# Fitting a helical minibinder to a family 19 glycoside hydrolase

A surface that mixes oily side chains with charged ones poses a chemical problem: a binder must cover the first without stranding the second away from water. Here that surface belongs to a glycoside hydrolase family 19 protein from Pseudomonas, and the binder has 63 residues in three helices.

Target sequence: MLENLNYSAKGLAATWGNRFAQTDAAGNYVQVMEEGRLRRVPNAEAEKIQRKPQLIANRVYSERLGNGDASTGDGWRYRGRGLIQITGKTNYRHCSLGLFGDERLLATPQLLEEGRWAIESAGWYWHWRQVNALAEGDDFSRVTQAINGGLNGHAQRAEVFQKALRLLDKYAVTAGNEH

Starting binder: MFEITKEQLEAFLKSPEGAKFFFLMTAEELAELIRKNPKLDPEEVAKDFKEVIDEYYELIKKQ

Predicted complex (target, then binder):
Amino acid sequence: MLENLNYSAKGLAATWGNRFAQTDAAGNYVQVMEEGRLRRVPNAEAEKIQRKPQLIANRVYSERLGNGDASTGDGWRYRGRGLIQITGKTNYRHCSLGLFGDERLLATPQLLEEGRWAIESAGWYWHWRQVNALAEGDDFSRVTQAINGGLNGHAQRAEVFQKALRLLDKYAVTAGNEH
Amino acid sequence: MFEITKEQLEAFLKSPEGAKFFFLMTAEELAELIRKNPKLDPEEVAKDFKEVIDEYYELIKKQ
């Protein structure tokens, strides 16, 4: 999964108002009524770079998440990838060290677009977030039981979660591994 | 010792954070299967799993 940064000027102003929306002398957003909704008015920079994903990425991610400034190209290079949209040079480095023990994702960020690494980076993120929370080895079983009991008032959501569990069982059987 | 009730777990799983937790946990299980089993096609696994994730988020957009 790869981040889509193809924003219109209005979309830029809506998403990052502090960078792309006009403000009045008091610092309030200039807004217009459009089809019954107040909408921010884009500024001149938004109009200039709209629909140019690389320029947008390098501007909005400039000097954030471990990126250099816009001239480095880091914002575009390290845009969101994978199932969980890993974004930014620092996160790419941490993920690369976790998956490979080296910094190869900084050289080849496109690896996170591949199906294997899209899945494994999500798994890595789960462990990285949970590594400090761990005495209990049975979270999967408790989660499975809750889903199989239905989610009170949310049977359709429970059914989709059950599809994920059946997918896991499908590939466990195909692999013929754990007995 | 930290424990949660069945009701707290169900409420968590209904939340956006709980759904993300469930999908990340499932992704780690699938990643382990891929690491252990060279005959699994990671692109096929990723495609199937993405379809389920997309179905969930389309469902909650309509609610």

All structures and outcomes come from computation, not from experiment. Each round makes substitutions in the binder and compares the result with the baseline, the best design so far.

## Round 1

The binder with valine in place of Pro42 and tyrosine in place of Phe49 is predicted to underperform the baseline. In helix 3, Pro42 rests against target Arg116, and Phe49 against target Leu83 and Leu167. Tyrosine may bring an unwelcome hydroxyl between those leucines, but the variant has no reliable pose to inspect.

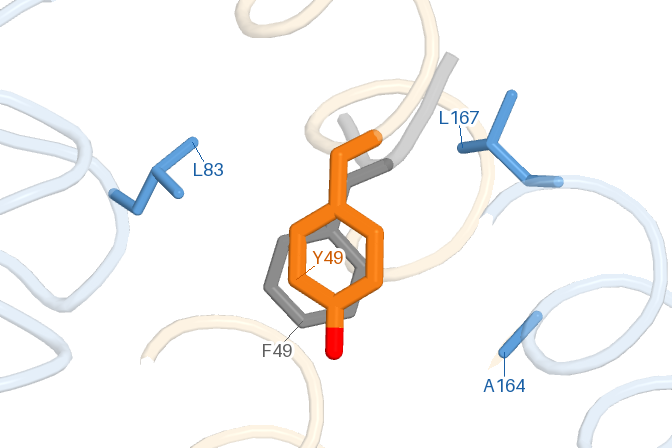
Tyrosine in place of Phe49 near target Leu83, Ala164 and Leu167, with the old side chain gray, the new orange and the target blue. In every panel, a dashed line is a polar contact in that particular model; a bond that most other predictions lack is treated as absent in the text.

## Round 2

With lysine in place of Pro42 and isoleucine in place of Glu44, the modelled bond with the target is weaker, and its geometry uncertain. Glu44 only grazes target Tyr171. Both rounds so far remove Pro42, suggesting that its rigid ring suits the start of helix 3. Lysine might also repel target Arg116.

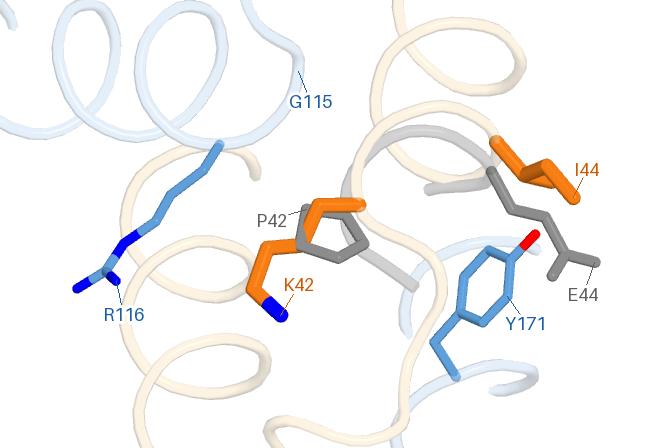
Lysine at 42 and isoleucine at 44, near target Gly115, Arg116 and Tyr171.

## Round 3

For isoleucine in place of Val52 and lysine in place of Ile53, predicted binding improves. The larger Ile52 keeps target Lys163 and Ala164 and also reaches Leu167. Lys53 hydrogen-bonds to the backbone of target Leu83, which isoleucine only brushes. Either gain could matter, and both substitutions enter the baseline.

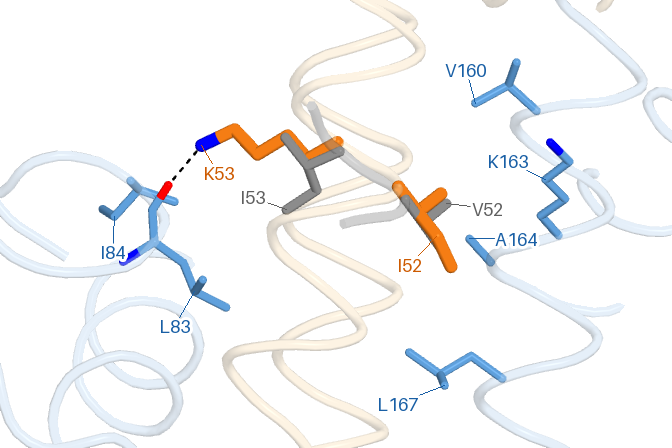
Isoleucine at 52 and lysine at 53, near target Leu83, Ala164 and Leu167.

## Round 4

Grafting arginine in place of Lys14, threonine in place of Asp48 and lysine in place of Leu59 onto the baseline is predicted to loosen its grip greatly. No dependable pose emerges. Threonine cannot reproduce Asp48's salt bridge with target Lys170, and Lys59 would put positive charge beside target Arg157. Either is a plausible cost.

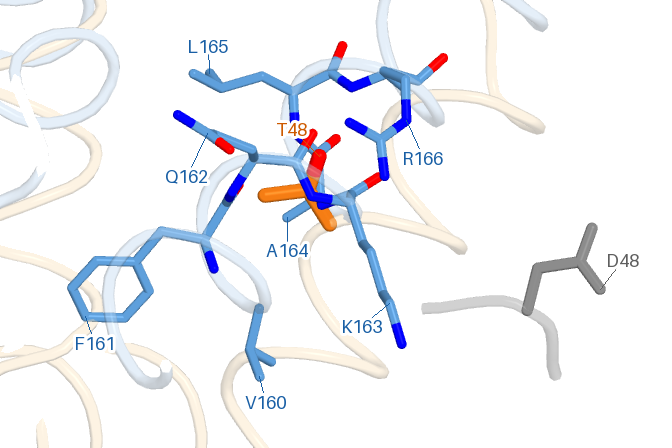
Threonine at 48, overlaid on the earlier pose, near target Lys163, Ala164 and Arg166.

## Round 5

Predicted affinity after tyrosine in place of Ala11, alanine in place of Leu24 and tyrosine in place of Leu30 is much improved. In helix 2, Leu30 touches only target Leu168, whereas tyrosine adds Leu167 and hydrogen-bonds to the Ala164 and Leu168 backbone. Ala24 gives up target Ile84 and Tyr125 but keeps Trp126, while Tyr11 makes no lasting contact.

The binder also shifts, bringing its Phe12 onto target Phe161, so the gain may reflect better overall seating. All three substitutions are kept.

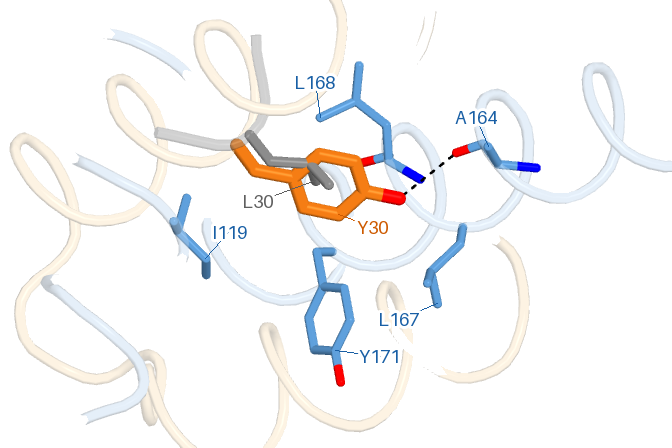
Tyrosine at 30, near target Ala164, Leu167 and Leu168.

## Round 6

The binder with serine in place of Glu3, glutamine in place of Glu7 and glutamate in place of Ala24 is predicted to fall far below the baseline. Glu3 touches target Gln145, and Glu7 has no steady partner. A longer, charged side chain at 24 may fit poorly against target Trp126, though the model cannot place this variant reliably.

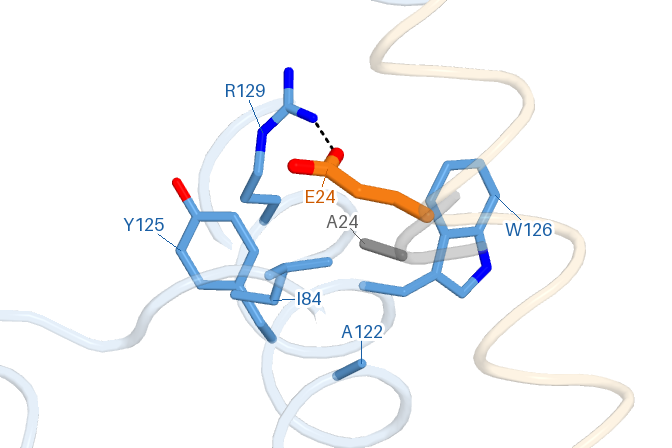
Glutamate at 24, near target Ile84, Tyr125 and Trp126.

## Round 7

With phenylalanine in place of Leu9, glutamine in place of Leu13 and asparagine in place of Ile34, the modelled bond is far weaker. The two helix 1 leucines meet target Phe161, and Ile34 covers target Ile119. Disturbing these nonpolar contacts together may be too much, but without a trustworthy pose the cause stays open.

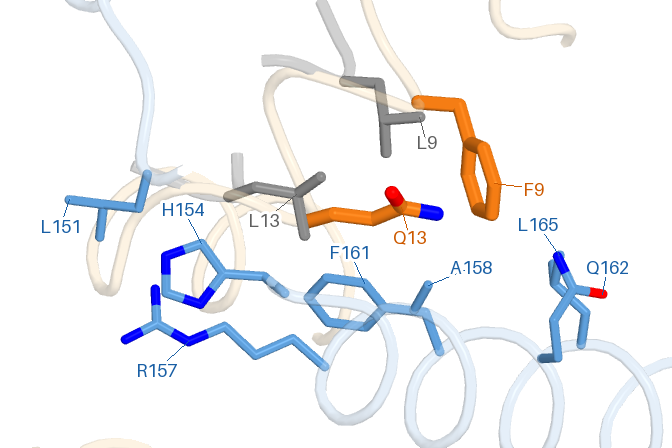
Phenylalanine at 9 and glutamine at 13, near target Leu151, His154 and Phe161.

## Round 8

For asparagine in place of Glu7, asparagine in place of Phe12 and lysine in place of Leu33, predicted binding is about unchanged. Asn7 remains unengaged, and Asn12 still touches target Phe161. Lys33 keeps target Tyr171 and trades Ala172 for Leu168, its carbon chain probably standing in for leucine. The baseline stays.

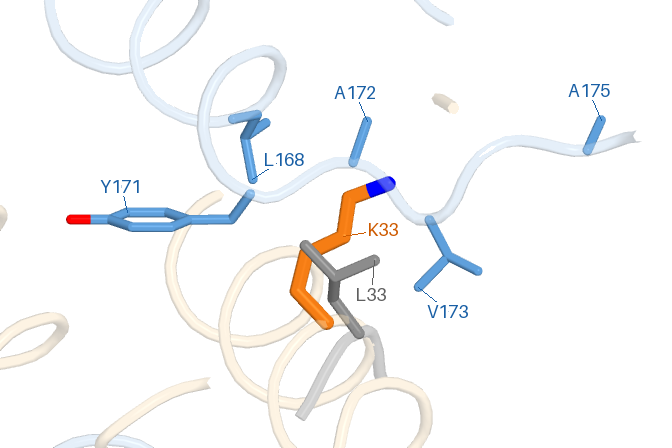
Lysine at 33, near target Leu168, Tyr171 and Ala172.

## Round 9

Introducing methionine in place of Glu3 and valine in place of Ala27 is predicted to loosen the grip sharply, leaving no credible pose. Ala27 lies against target Ala122, where a branched side chain may lack room. However, Glu3, beside target Gln145, is also lost, as in round 6.

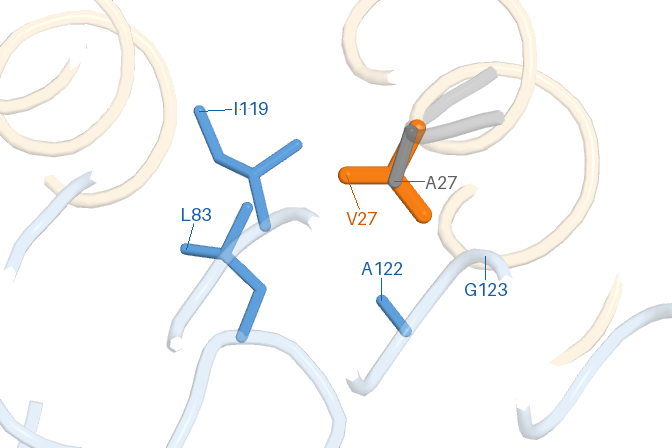
Valine at 27, near target Ile119, Ala122 and Gly123.

## Round 10

Predicted affinity after leucine in place of Lys20, isoleucine in place of Phe22 and tyrosine in place of Asp48 is greatly reduced. Lys20 lies along target Ile84 and Tyr125, Phe22 spans target Phe161, Ala164 and Leu165, and Asp48 hydrogen-bonds to target Tyr171. Losing the broad ring or the carboxylate could be costly, although the variant's pose is unresolved.

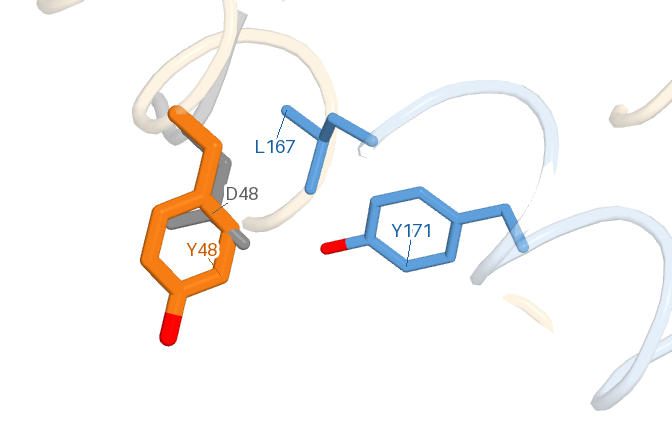
Tyrosine at 48, near target Leu167 and Tyr171.

## Round 11

The binder with serine in place of Lys14 and arginine in place of Met25 is predicted to outbind the baseline. Position 14 now only skims target Arg157 with either side chain. Arg25 keeps methionine's contact with target Trp126 but loses Val143. Arginine can stack favorably on aromatic rings, yet the contacts do not clearly explain the gain. Both substitutions carry forward.

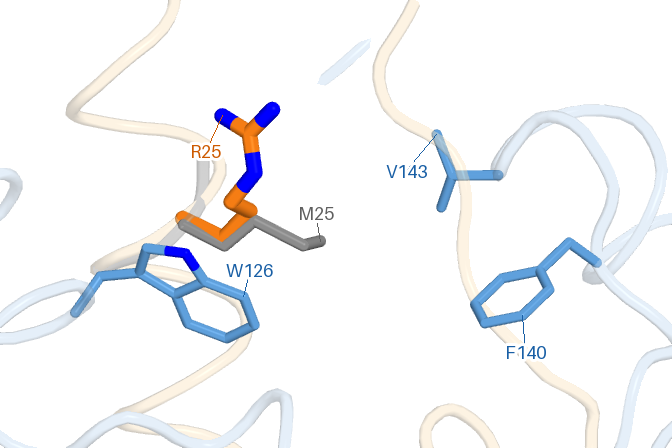
Arginine at 25, near target Trp126, Phe140 and Val143.

## Round 12

With methionine in place of Leu9, aspartate in place of Glu28 and leucine in place of Phe49, the modelled bond is stronger. Met9 leaves target Ala146, Ile147 and Leu151 for Phe161, and Leu49 keeps target Leu83. The shorter Asp28 preserves the hydrogen bond to target His127 and adds contact with Gly123, perhaps fitting more snugly. All three join the baseline.

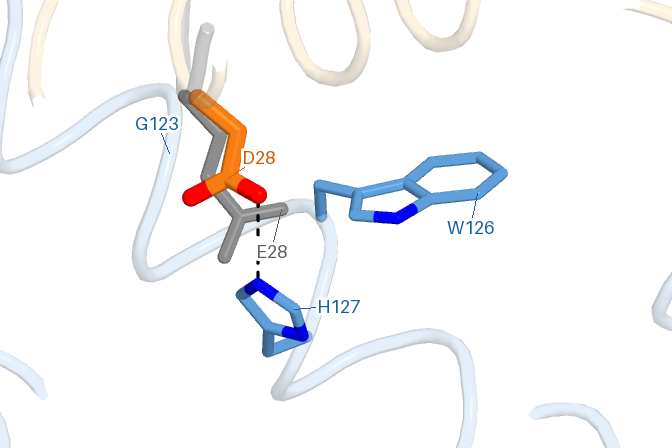
Aspartate at 28, near target Gly123, Trp126 and His127.

## Round 13

For phenylalanine in place of Ala24 and valine in place of Tyr30, predicted binding is much weakened. Phe24 regains target Ile84 and Tyr125, so touching more residues is no guarantee of improvement. Val30 meets target Ile119 and Tyr171 but cannot make tyrosine's hydrogen bonds. This mirrors round 5, supporting a small residue at 24, tyrosine at 30, or both.

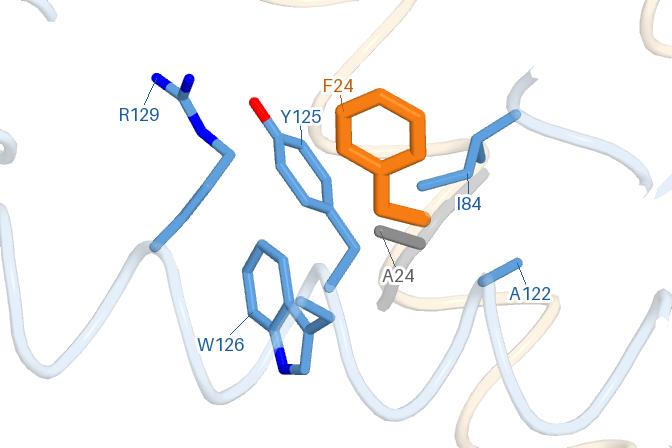
Phenylalanine at 24, near target Ile84, Tyr125 and Trp126.

## Round 14

Grafting asparagine in place of Leu13 and leucine in place of Phe21 onto the baseline leaves its predicted grip about the same. Asn13 loses target Ala158 but adds hydrogen bonds to His154 and Arg157. Leu21 keeps target Trp126 and Arg129 while losing Tyr125. Polar gains may offset lost packing, and neither substitution is adopted.

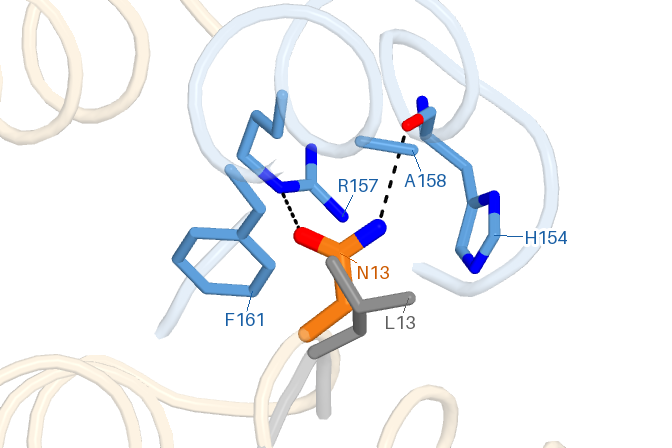
Asparagine at 13, near target His154, Arg157 and Phe161.

## Round 15

Predicted affinity after proline in place of Tyr11, leucine in place of Phe12 and valine in place of Leu59 is reduced. Leu12 loses target Trp126 and scarcely reaches Phe161, while the shorter Val59 keeps target Gln156 but loses Arg157. Pro11 gains target Ile147 but, lacking a backbone NH, may distort helix 1.

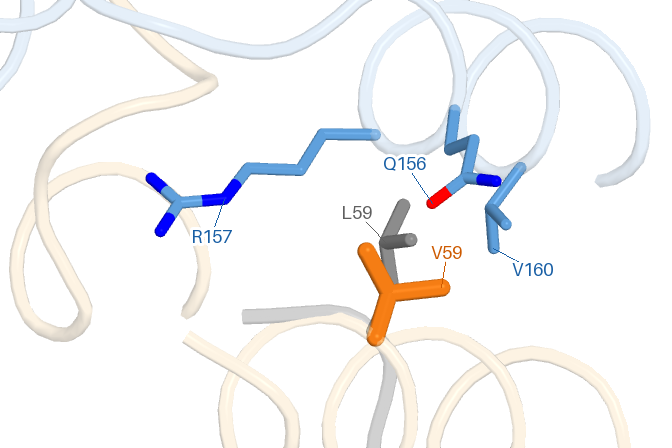
Valine at 59, near target Gln156, Arg157 and Val160.

## Round 16

The binder with methionine in place of Val45 and arginine in place of Tyr56 is predicted to bind less well than the baseline. Met45 keeps target Tyr171 but loses Ile119. Arg56 loses tyrosine's contact with target Val160 and brings positive charge close to target Arg157, making repulsion a likely contributor.

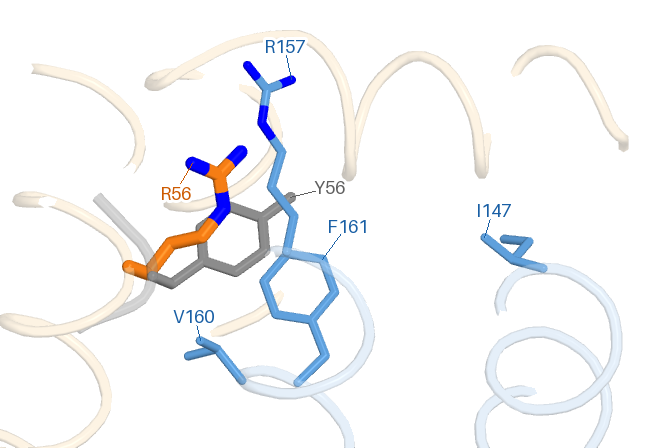
Arginine at 56, near target Arg157, Val160 and Phe161.

## Round 17

With leucine in place of Phe12 and asparagine in place of Leu40, the modelled bond is far weaker and the pose unreliable. Phe12 bridges target Trp126 and Phe161, and the loop residue Leu40 covers target Tyr171 and Ala175. Since an earlier baseline tolerates asparagine at 12, losing the nonpolar Leu40 may matter, though neither substitution is tested alone.

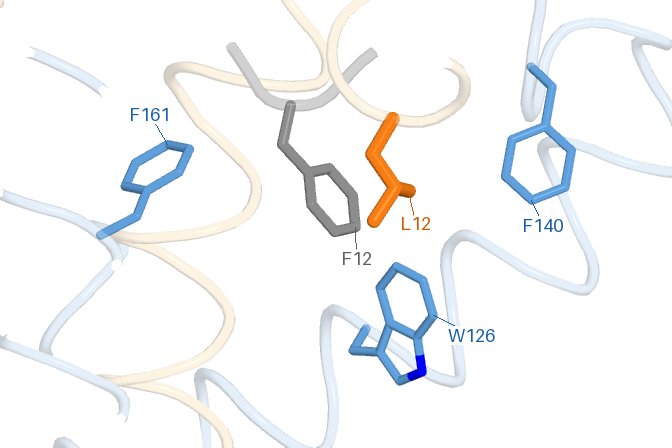
Leucine at 12, overlaid on the earlier pose, near target Trp126, Phe140 and Phe161.

## Round 18

For leucine in place of Arg25, histidine in place of Pro42 and glutamine in place of Ile52, predicted binding drops steeply. Leu25 still meets target Trp126, and His42 target Arg116. Gln52 loses target Leu167 and sets a polar amide where valine and isoleucine offer hydrocarbon, a possible cost alongside the missing proline.

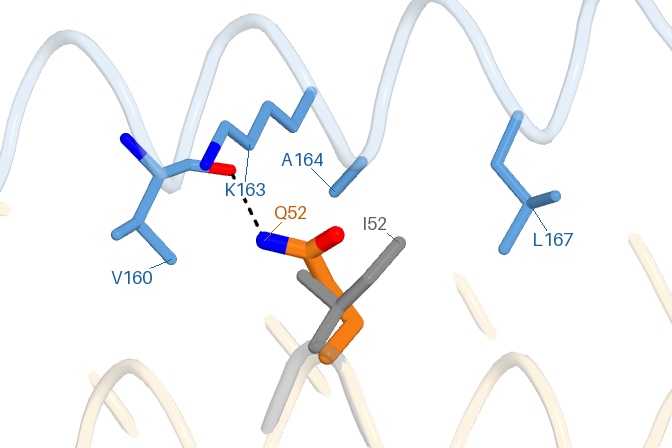
Glutamine at 52, near target Lys163, Ala164 and Leu167.

## What this target wants

The best design is that of round 12, which also carries the substitutions from rounds 3, 5 and 11. It is predicted to bind far better than the start, with a confidently modelled interface.

Final binder: MFEITKEQMEYFLSSPEGAKFFFARTADEYAELIRKNPKLDPEEVAKDLKEIKDEYYELIKKQ

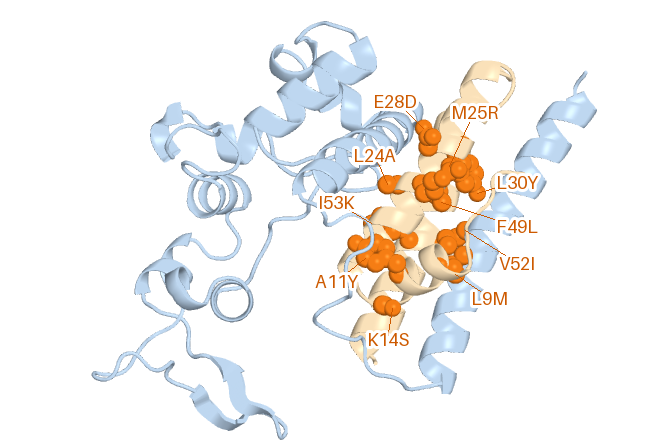
The final complex, with the target pale blue, the binder pale orange and side chains that differ from the start as orange spheres.

Because substitutions come in groups, preferences at single positions remain inferences. The predictions favor nonpolar cover for target Phe161, Ala164, Leu167 and Leu168, supplied by binder Phe22, Tyr30 and Ile52, with Tyr30 also hydrogen-bonding to the target backbone. Binder Leu40, Val45 and Leu49 extend that cover to target Tyr171, Ile119 and Leu83.

They also favor small binder residues at 24 and 27, facing target Trp126 and Ala122, and proline at 42. Carboxylates at binder 28 and 48 suit target His127 and Tyr171, while binder 13 and 33 appear to accept suitable polar side chains.

The predictions disfavor added bulk at binder 24 and 27, polar replacements at 40 and 52, and positive charge at 56 or 59, beside target Arg157.